# Design review: a minibinder against a TNase-like domain

A tyrosine on one of the target's loops was the landmark of this site, and the long loop of the starting binder gathered around it. The target was a TNase-like domain-containing protein from Bacteroidota, and the binder was an 84-residue miniprotein with two helices. All structures and binding outcomes here were predicted computationally, and none was measured in an assay.

Target sequence: MYQYQAEIQRVVDGDTYDIDIDLGLSVWVRNERVRLYGIDTPEVYGVKKDSDEYLLGVAASDFVKSLIRKGTLAVVETIKDSKGKYGRYLVVIYIRVPEELLAGHESIRAIGDFYCLNDLLVAKGLAEPYFL

Starting binder: QQQQISESLANAVLDIFIKKNIPPNNENGDDEGTDEYVPFPTSEYSPEEIEERQRRRQRRRPRRRQFRPIVRQARRRYRRYLQQ

Co-folded model of the target and the binder:
Amino acid sequence: MYQYQAEIQRVVDGDTYDIDIDLGLSVWVRNERVRLYGIDTPEVYGVKKDSDEYLLGVAASDFVKSLIRKGTLAVVETIKDSKGKYGRYLVVIYIRVPEELLAGHESIRAIGDFYCLNDLLVAKGLAEPYFL
Amino acid sequence: QQQQISESLANAVLDIFIKKNIPPNNENGDDEGTDEYVPFPTSEYSPEEIEERQRRRQRRRPRRRQFRPIVRQARRRYRRYLQQ
Repeated sequence: MYQYQAEIQRVVDGDTYDIDIDLGLSVWVRNERVRLYGIDTPEVYGVKKDSDEYLLGVAASDFVKSLIRKGTLAVVETIKDSKGKYGRYLVVIYIRVPEELLAGHESIRAIGDFYCLNDLLVAKGLAEPYFL
Repeated sequence: QQQQISESLANAVLDIFIKKNIPPNNENGDDEGTDEYVPFPTSEYSPEEIEERQRRRQRRRPRRRQFRPIVRQARRRYRRYLQQ
């Protein structure tokens, strides 16, 4: 398992982010597009604009955008280090989360004062577990 | 806890209706209130990723029903909002 400090540069959608990854020794991977491991948010593309799925997908996207701005500090765990067919990493992302959003949720993984965004989305009903 | 998630999600959906000025008229499911699909931005998504996301969407169709009452509640509230 590999853990890196990172800066989130953009929320693409509820489960897709552009990040800068700090590899150490002043080496960065810039603007790497990653997808959250083990979860699935409702789609906002390829769906009808007034559909339940679109509305729920926008709700998920809006929620994460309320927590994440360009430059948001994160810890990232890479799950598949191999550059597979799409060149995208599956990741677990940890960010600082206001304490009120953690209340009533039993098992959101943490690294120090950083909390697992993947788990938080499932706990809020904004994503479903998804494993192949 | 489930009731708290339901109320919070309904409020989030209501806010989306308001912010995006979405037409209110799709109450009883799919009478095809609009034919407009939101296209994938091809600069952001490869064809292979689009295909995978469409497969993922098909797999979660049974779970989509659990949110139907929440979205319906938000649509009713939005109609009242528009009548003020």

The landmark was target Y45. Helix 1 of the binder lay along target L55, L56, V58 and A59, while helix 2 presented arginines to target D13, D15, D40, E43 and E53. Each variant was made from, and compared with, the best design up to that point, called the template.

## The N-terminus and the target's basic edge

The first variant was Q1->G/E52->R. Binder Q1 had hydrogen-bonded to the backbone of target G104, and binder E52 had formed a salt bridge with target R35. The pair was predicted to be neutral for binding and was not kept. G1 made no lasting contact, while R52 lay against target Y86 and bonded to its backbone, close to the like charge of target R88. Gains and losses may have cancelled.

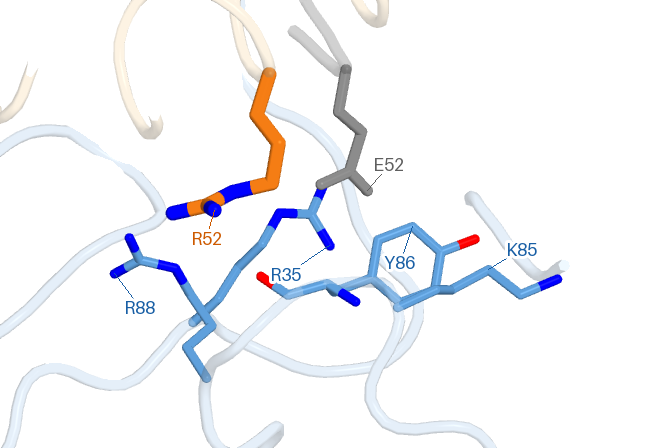
E52->R, with the old side chain in gray, the new one in orange, and target R35, K85, Y86 and R88 in blue. Only one of the repeated predictions is pictured each time, with dashes for its possible hydrogen bonds; the text goes by what most predictions agree on, which may be fewer bonds.

In A12->M/E44->M, binder A12 had only grazed target A59, whereas binder E44 had formed salt bridges with target R10 and R33. No effect on affinity was expected, and the template stood. M12 reached target L126, and M44 rested on target R10 while keeping the backbone hydrogen bond to R33. A new salt bridge from binder E49 to target R33 may have helped offset those lost.

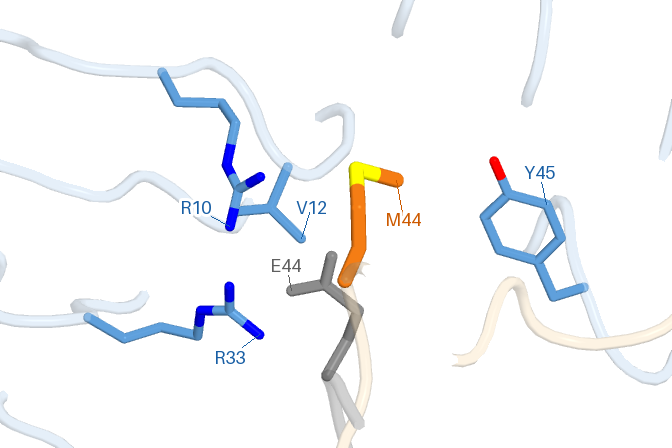
E44->M beside target R10, V12, R33 and Y45.

## Helix 2 and the surface around target P42

R64->Y replaced a binder arginine that had only marginal contact with target E53. For binding to the target, the mutation was predicted to be highly beneficial, and this variant became the template. Y64 packed against target P42, E53, L56 and E128 and hydrogen-bonded to the backbone of target D40 and T41. The ring probably filled a partly nonpolar space that the flexible, charged arginine had left unused.

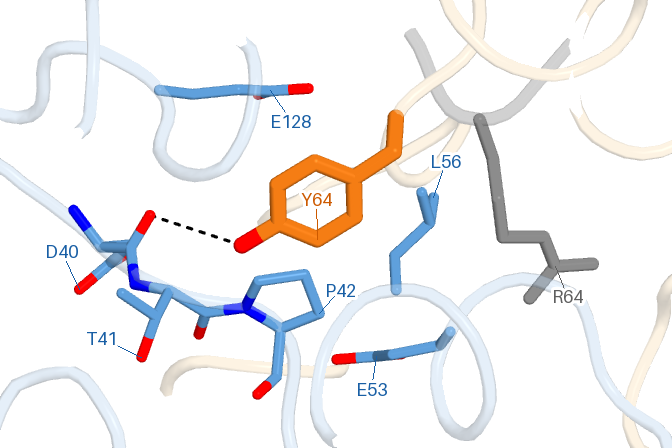
R64->Y among target D40, T41, P42, E53, L56 and E128.

Y64->I then exchanged that tyrosine, with its ring packing and hydrogen bonds, for a branched aliphatic residue. The mutation was computed to be favorable for binding and was carried forward. I64 sat against target P42, D52, E53 and L56 without hydrogen bonds, and binder R60 now touched P42 too. Across arginine, tyrosine and isoleucine, a compact nonpolar fit appeared to matter more than polar bonding.

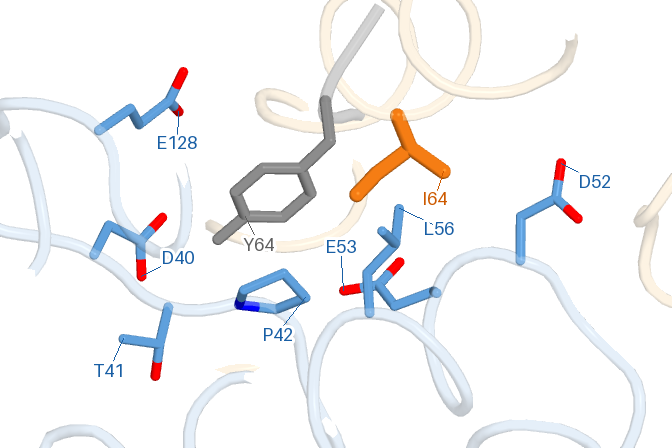
Y64->I with target D40, T41, P42, D52, E53, L56 and E128.

R63->F/F67->L changed nearby binder positions. R63 had formed a salt bridge with target E128, and F67 had rested on target L56. The predicted effect on affinity was beneficial, and both mutations joined I64 in the template. F63 covered target P42, A127 and E128, while L67 stayed on L56. Wider nonpolar coverage of the proline plausibly outweighed the lost salt bridge, but leucine may also have fitted better, and neither mutation was tested alone.

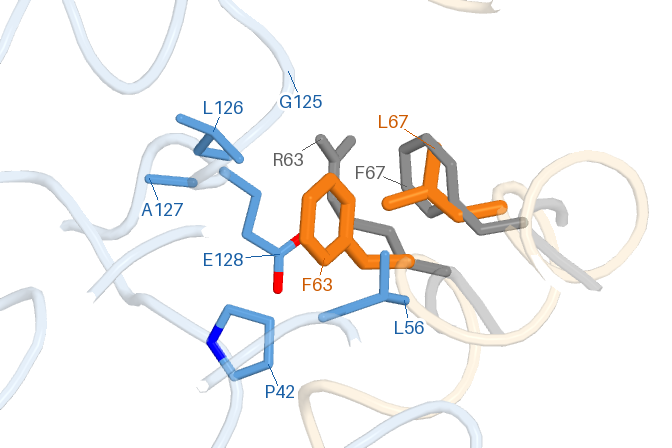
R63->F/F67->L against target P42, L56 and G125 through E128.

## Helix 1 and the ends of the interface

I16->V shortened a binder side chain that had lain on target V58 and A59. For predicted binding, it was inconsequential and was not adopted. V16 retained both neighbors and also touched target L55, suggesting that a slightly smaller branched residue could do the same job.

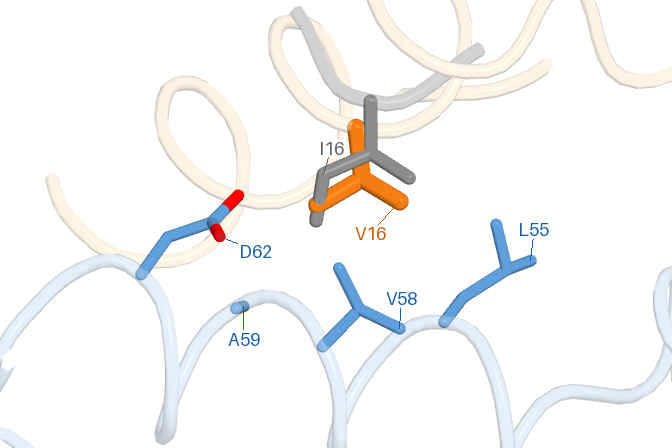
I16->V facing target L55, V58, A59 and D62.

L9->G removed a binder side chain that had packed against target L56. It was predicted to be unfavorable for binding, so L9 stayed. G9 only brushed target K124, and contacts disappeared as far away as binder I22 and N26. The likely cost was lost nonpolar packing, perhaps compounded by glycine's tendency to loosen a helix.

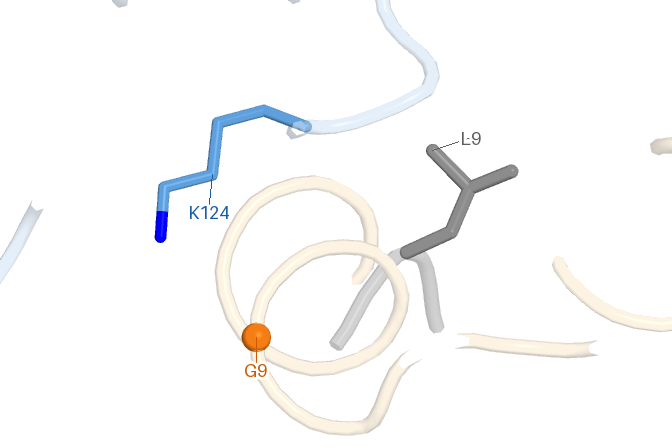
L9->G near target K124, with the old binder laid onto the new pose.

I5->E/E36->D altered binder residues with only glancing contacts, I5 near target A123 through G125 and E36 near target V47 through K49. No change in affinity was expected, and neither mutation was retained. E5 gained a hydrogen bond to target H105 and a salt bridge to K124, and D36 paired backbones with target K49. Such peripheral polar contacts may have done little more than replace interactions with water.

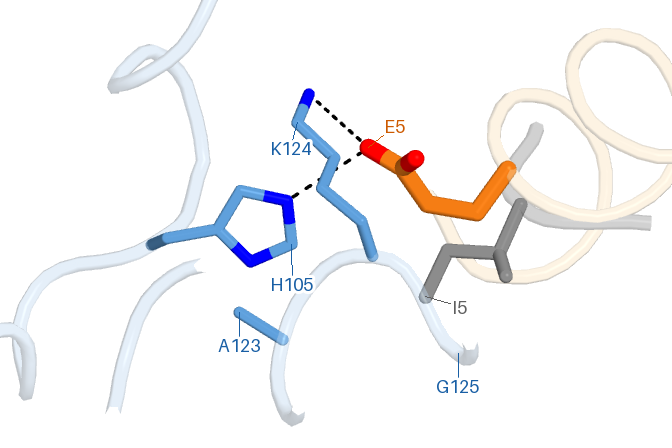
I5->E beside target H105, A123, K124 and G125.

Q1->G was next tried alone, replacing the binder glutamine that bonded to the backbone of target G104. It was modelled as neutral for binding, leaving the template unchanged. G1 again found no stable partner, so the terminal hydrogen bond appeared dispensable.

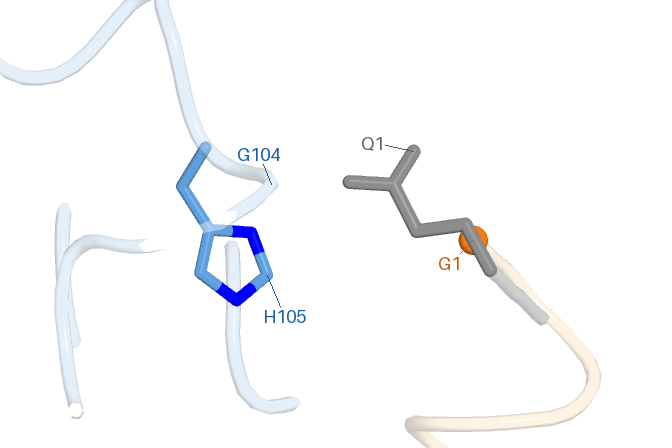
Q1->G near target G104 and H105.

## Around target K48, L55 and P42

D35->G removed a binder loop side chain that had leaned on target K48. The mutation was computed to be inconsequential for binding and was set aside. The G35 backbone bonded to target D50 and binder D31 reached target D52, while binder N26 lost its bonds to D50. The loop seemed to trade one arrangement for another of similar worth.

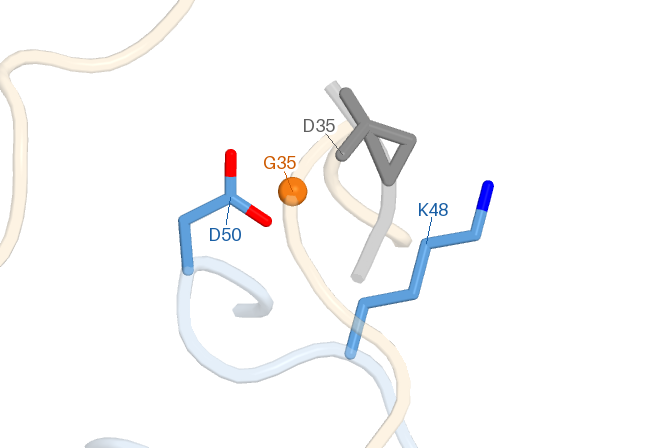
D35->G with target K48 and D50.

F17->L replaced a binder ring that had rested on target L55. The expected effect on affinity was negligible, and F17 remained. Leucine touched the same residue, suggesting that this nonpolar contact did not require an aromatic group.

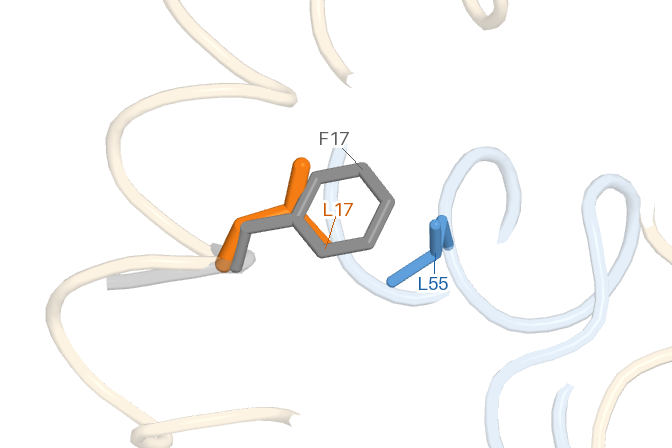
F17->L against target L55.

In T34->E/F63->W, binder T34 had skimmed target K48, and binder F63 had covered target P42, A127 and E128. The combination was predicted to be neutral for binding and was not carried forward. E34 had no persistent contact, while W63 kept the phenylalanine's partners and added target L126. The smaller ring probably already covered the useful surface.

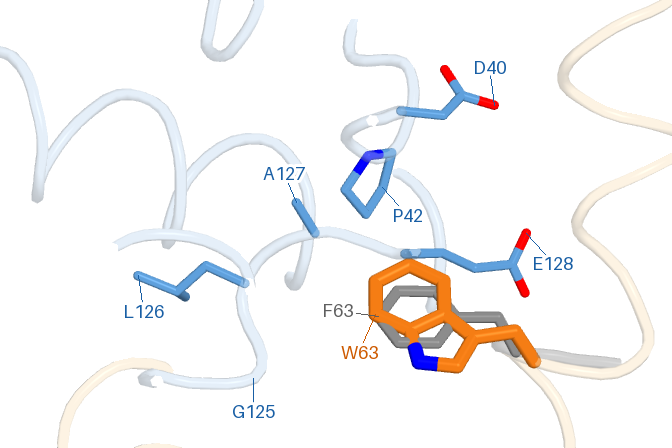
F63->W with target D40, P42 and G125 through E128.

D31->E lengthened an acidic binder residue that lay against target K48. For modelled binding, it made no appreciable difference, and the template was retained. E31 also touched K48, as might be expected of a conservative change in a loop.

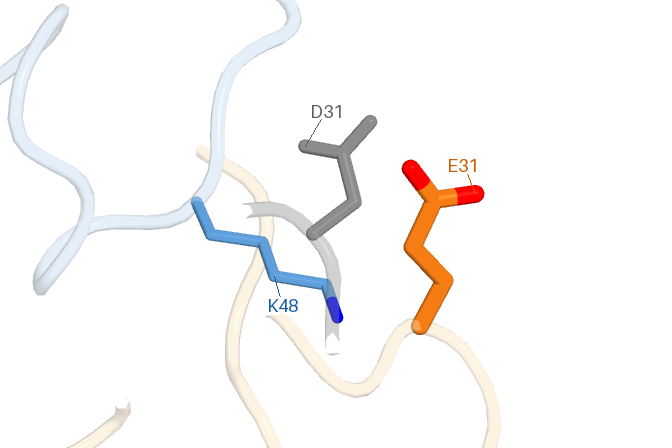
D31->E beside target K48, with the old binder superimposed on the new pose.

## The helix 1 face and the aromatic contacts

V13->L/I16->A enlarged a binder residue that had touched target L55 and shrank one that had touched target V58 and A59. The predicted effect on affinity was detrimental, and the pair was dropped. L13 reached target L55 and L56, but A16 retained only V58. Alanine may have been too small where valine had sufficed, or leucine may have crowded the helices; the variant could not separate these possibilities.

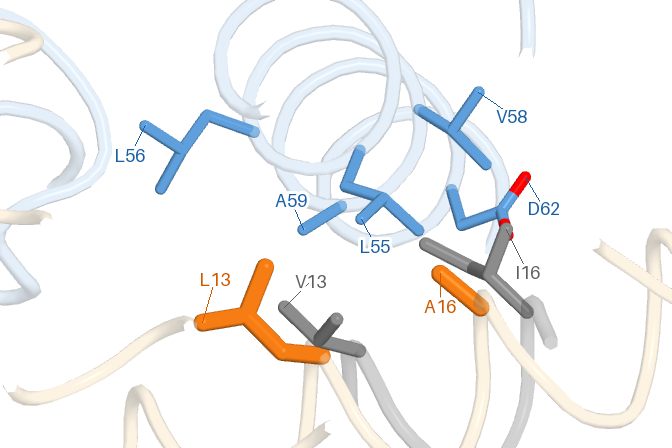
V13->L/I16->A along target L55, L56, V58, A59 and D62.

V13->F/F40->Y changed the same binder valine on target L55, together with a binder loop residue that had packed against target E43, Y45 and G46. The pair was computed to be unfavorable for binding and was not kept. F13 lay on target L56 and A59, and binder L9 shifted from L56 to target L126. Y40 hydrogen-bonded to the backbone of target Y45. The bulky ring at position 13 may have displaced L9 from its seat.

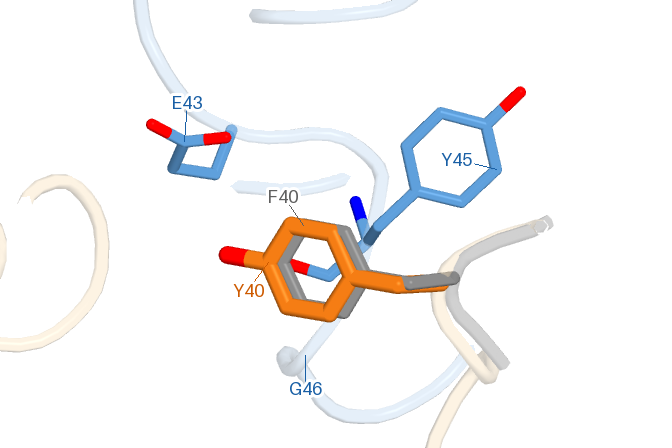
F40->Y beside target E43, Y45 and G46.

I5->L/F40->Y combined that loop mutation with a change to binder I5, which had only brushed target A123 through G125. For binding to the target, the pair was predicted to be inconsequential, and the template stood. L5 touched target K124, while Y40 again lay on target Y45 and G46 and bonded to the Y45 backbone. This pointed to V13->F as the likelier liability in the preceding variant, although F40->Y was never tested alone.

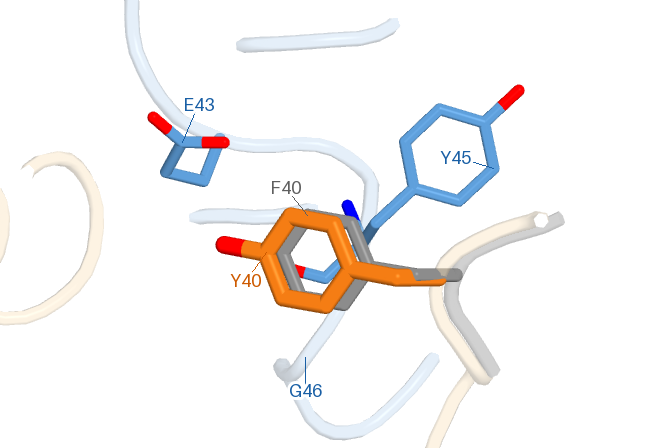
F40->Y with target E43, Y45 and G46.

F63->W by itself enlarged the binder ring that covered target P42, A127 and E128. No effect on affinity was expected, and F63 was kept. W63 once more added target L126, supporting the inference that the position accepted a larger ring without profiting from it.

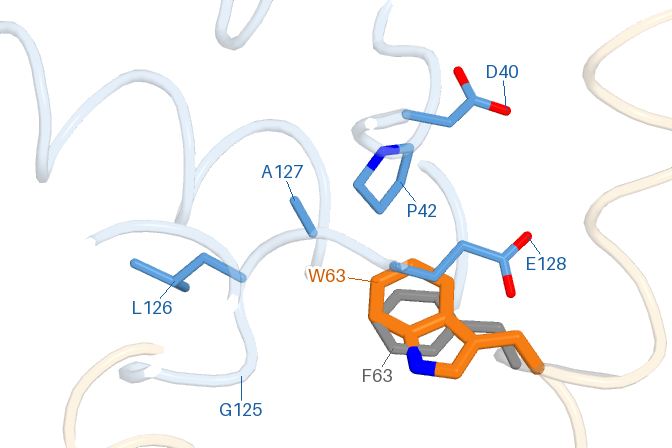
F63->W among target D40, P42, L126, A127 and E128.

## The whole interface

The best design overall carried R63->F/R64->I/F67->L relative to the start. Its predicted binding was far better than that of the starting binder, and its interface was modelled with confidence.

Best design: QQQQISESLANAVLDIFIKKNIPPNNENGDDEGTDEYVPFPTSEYSPEEIEERQRRRQRRRPFIRQLRPIVRQARRRYRRYLQQ

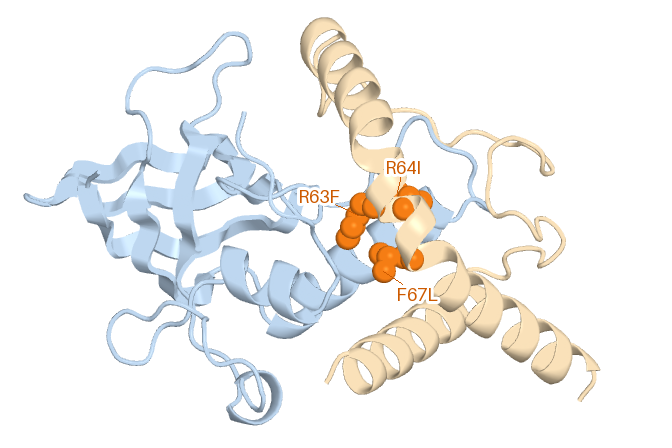
The whole complex, with the target in pale blue, the binder in pale orange, and side chains that differ from the start as orange spheres.

The predictions favored nonpolar coverage of target P42 and L56 by helix 2. At binder position 64, isoleucine ranked above tyrosine, and tyrosine far above arginine. An aromatic residue at 63 and leucine at 67 were favored as a pair, with phenylalanine and tryptophan about equal at 63.

Around that patch, binder R53, R56, R57 and R60 met the target's acidic residues, and binder V38, F40 and P41 surrounded target Y45. These contacts persisted, but of those positions only 40 was varied, so their individual worth remained unknown. Changes to peripheral polar contacts at the N-terminus and in the long loop made little predicted difference.

On helix 1, the predictions favored moderately sized nonpolar side chains facing target L55 through A59: leucine at binder position 9, valine at 13, isoleucine or valine at 16, and phenylalanine or leucine at 17. They argued against glycine at 9 and, less certainly because the mutations came in pairs, against added bulk at 13 or alanine at 16.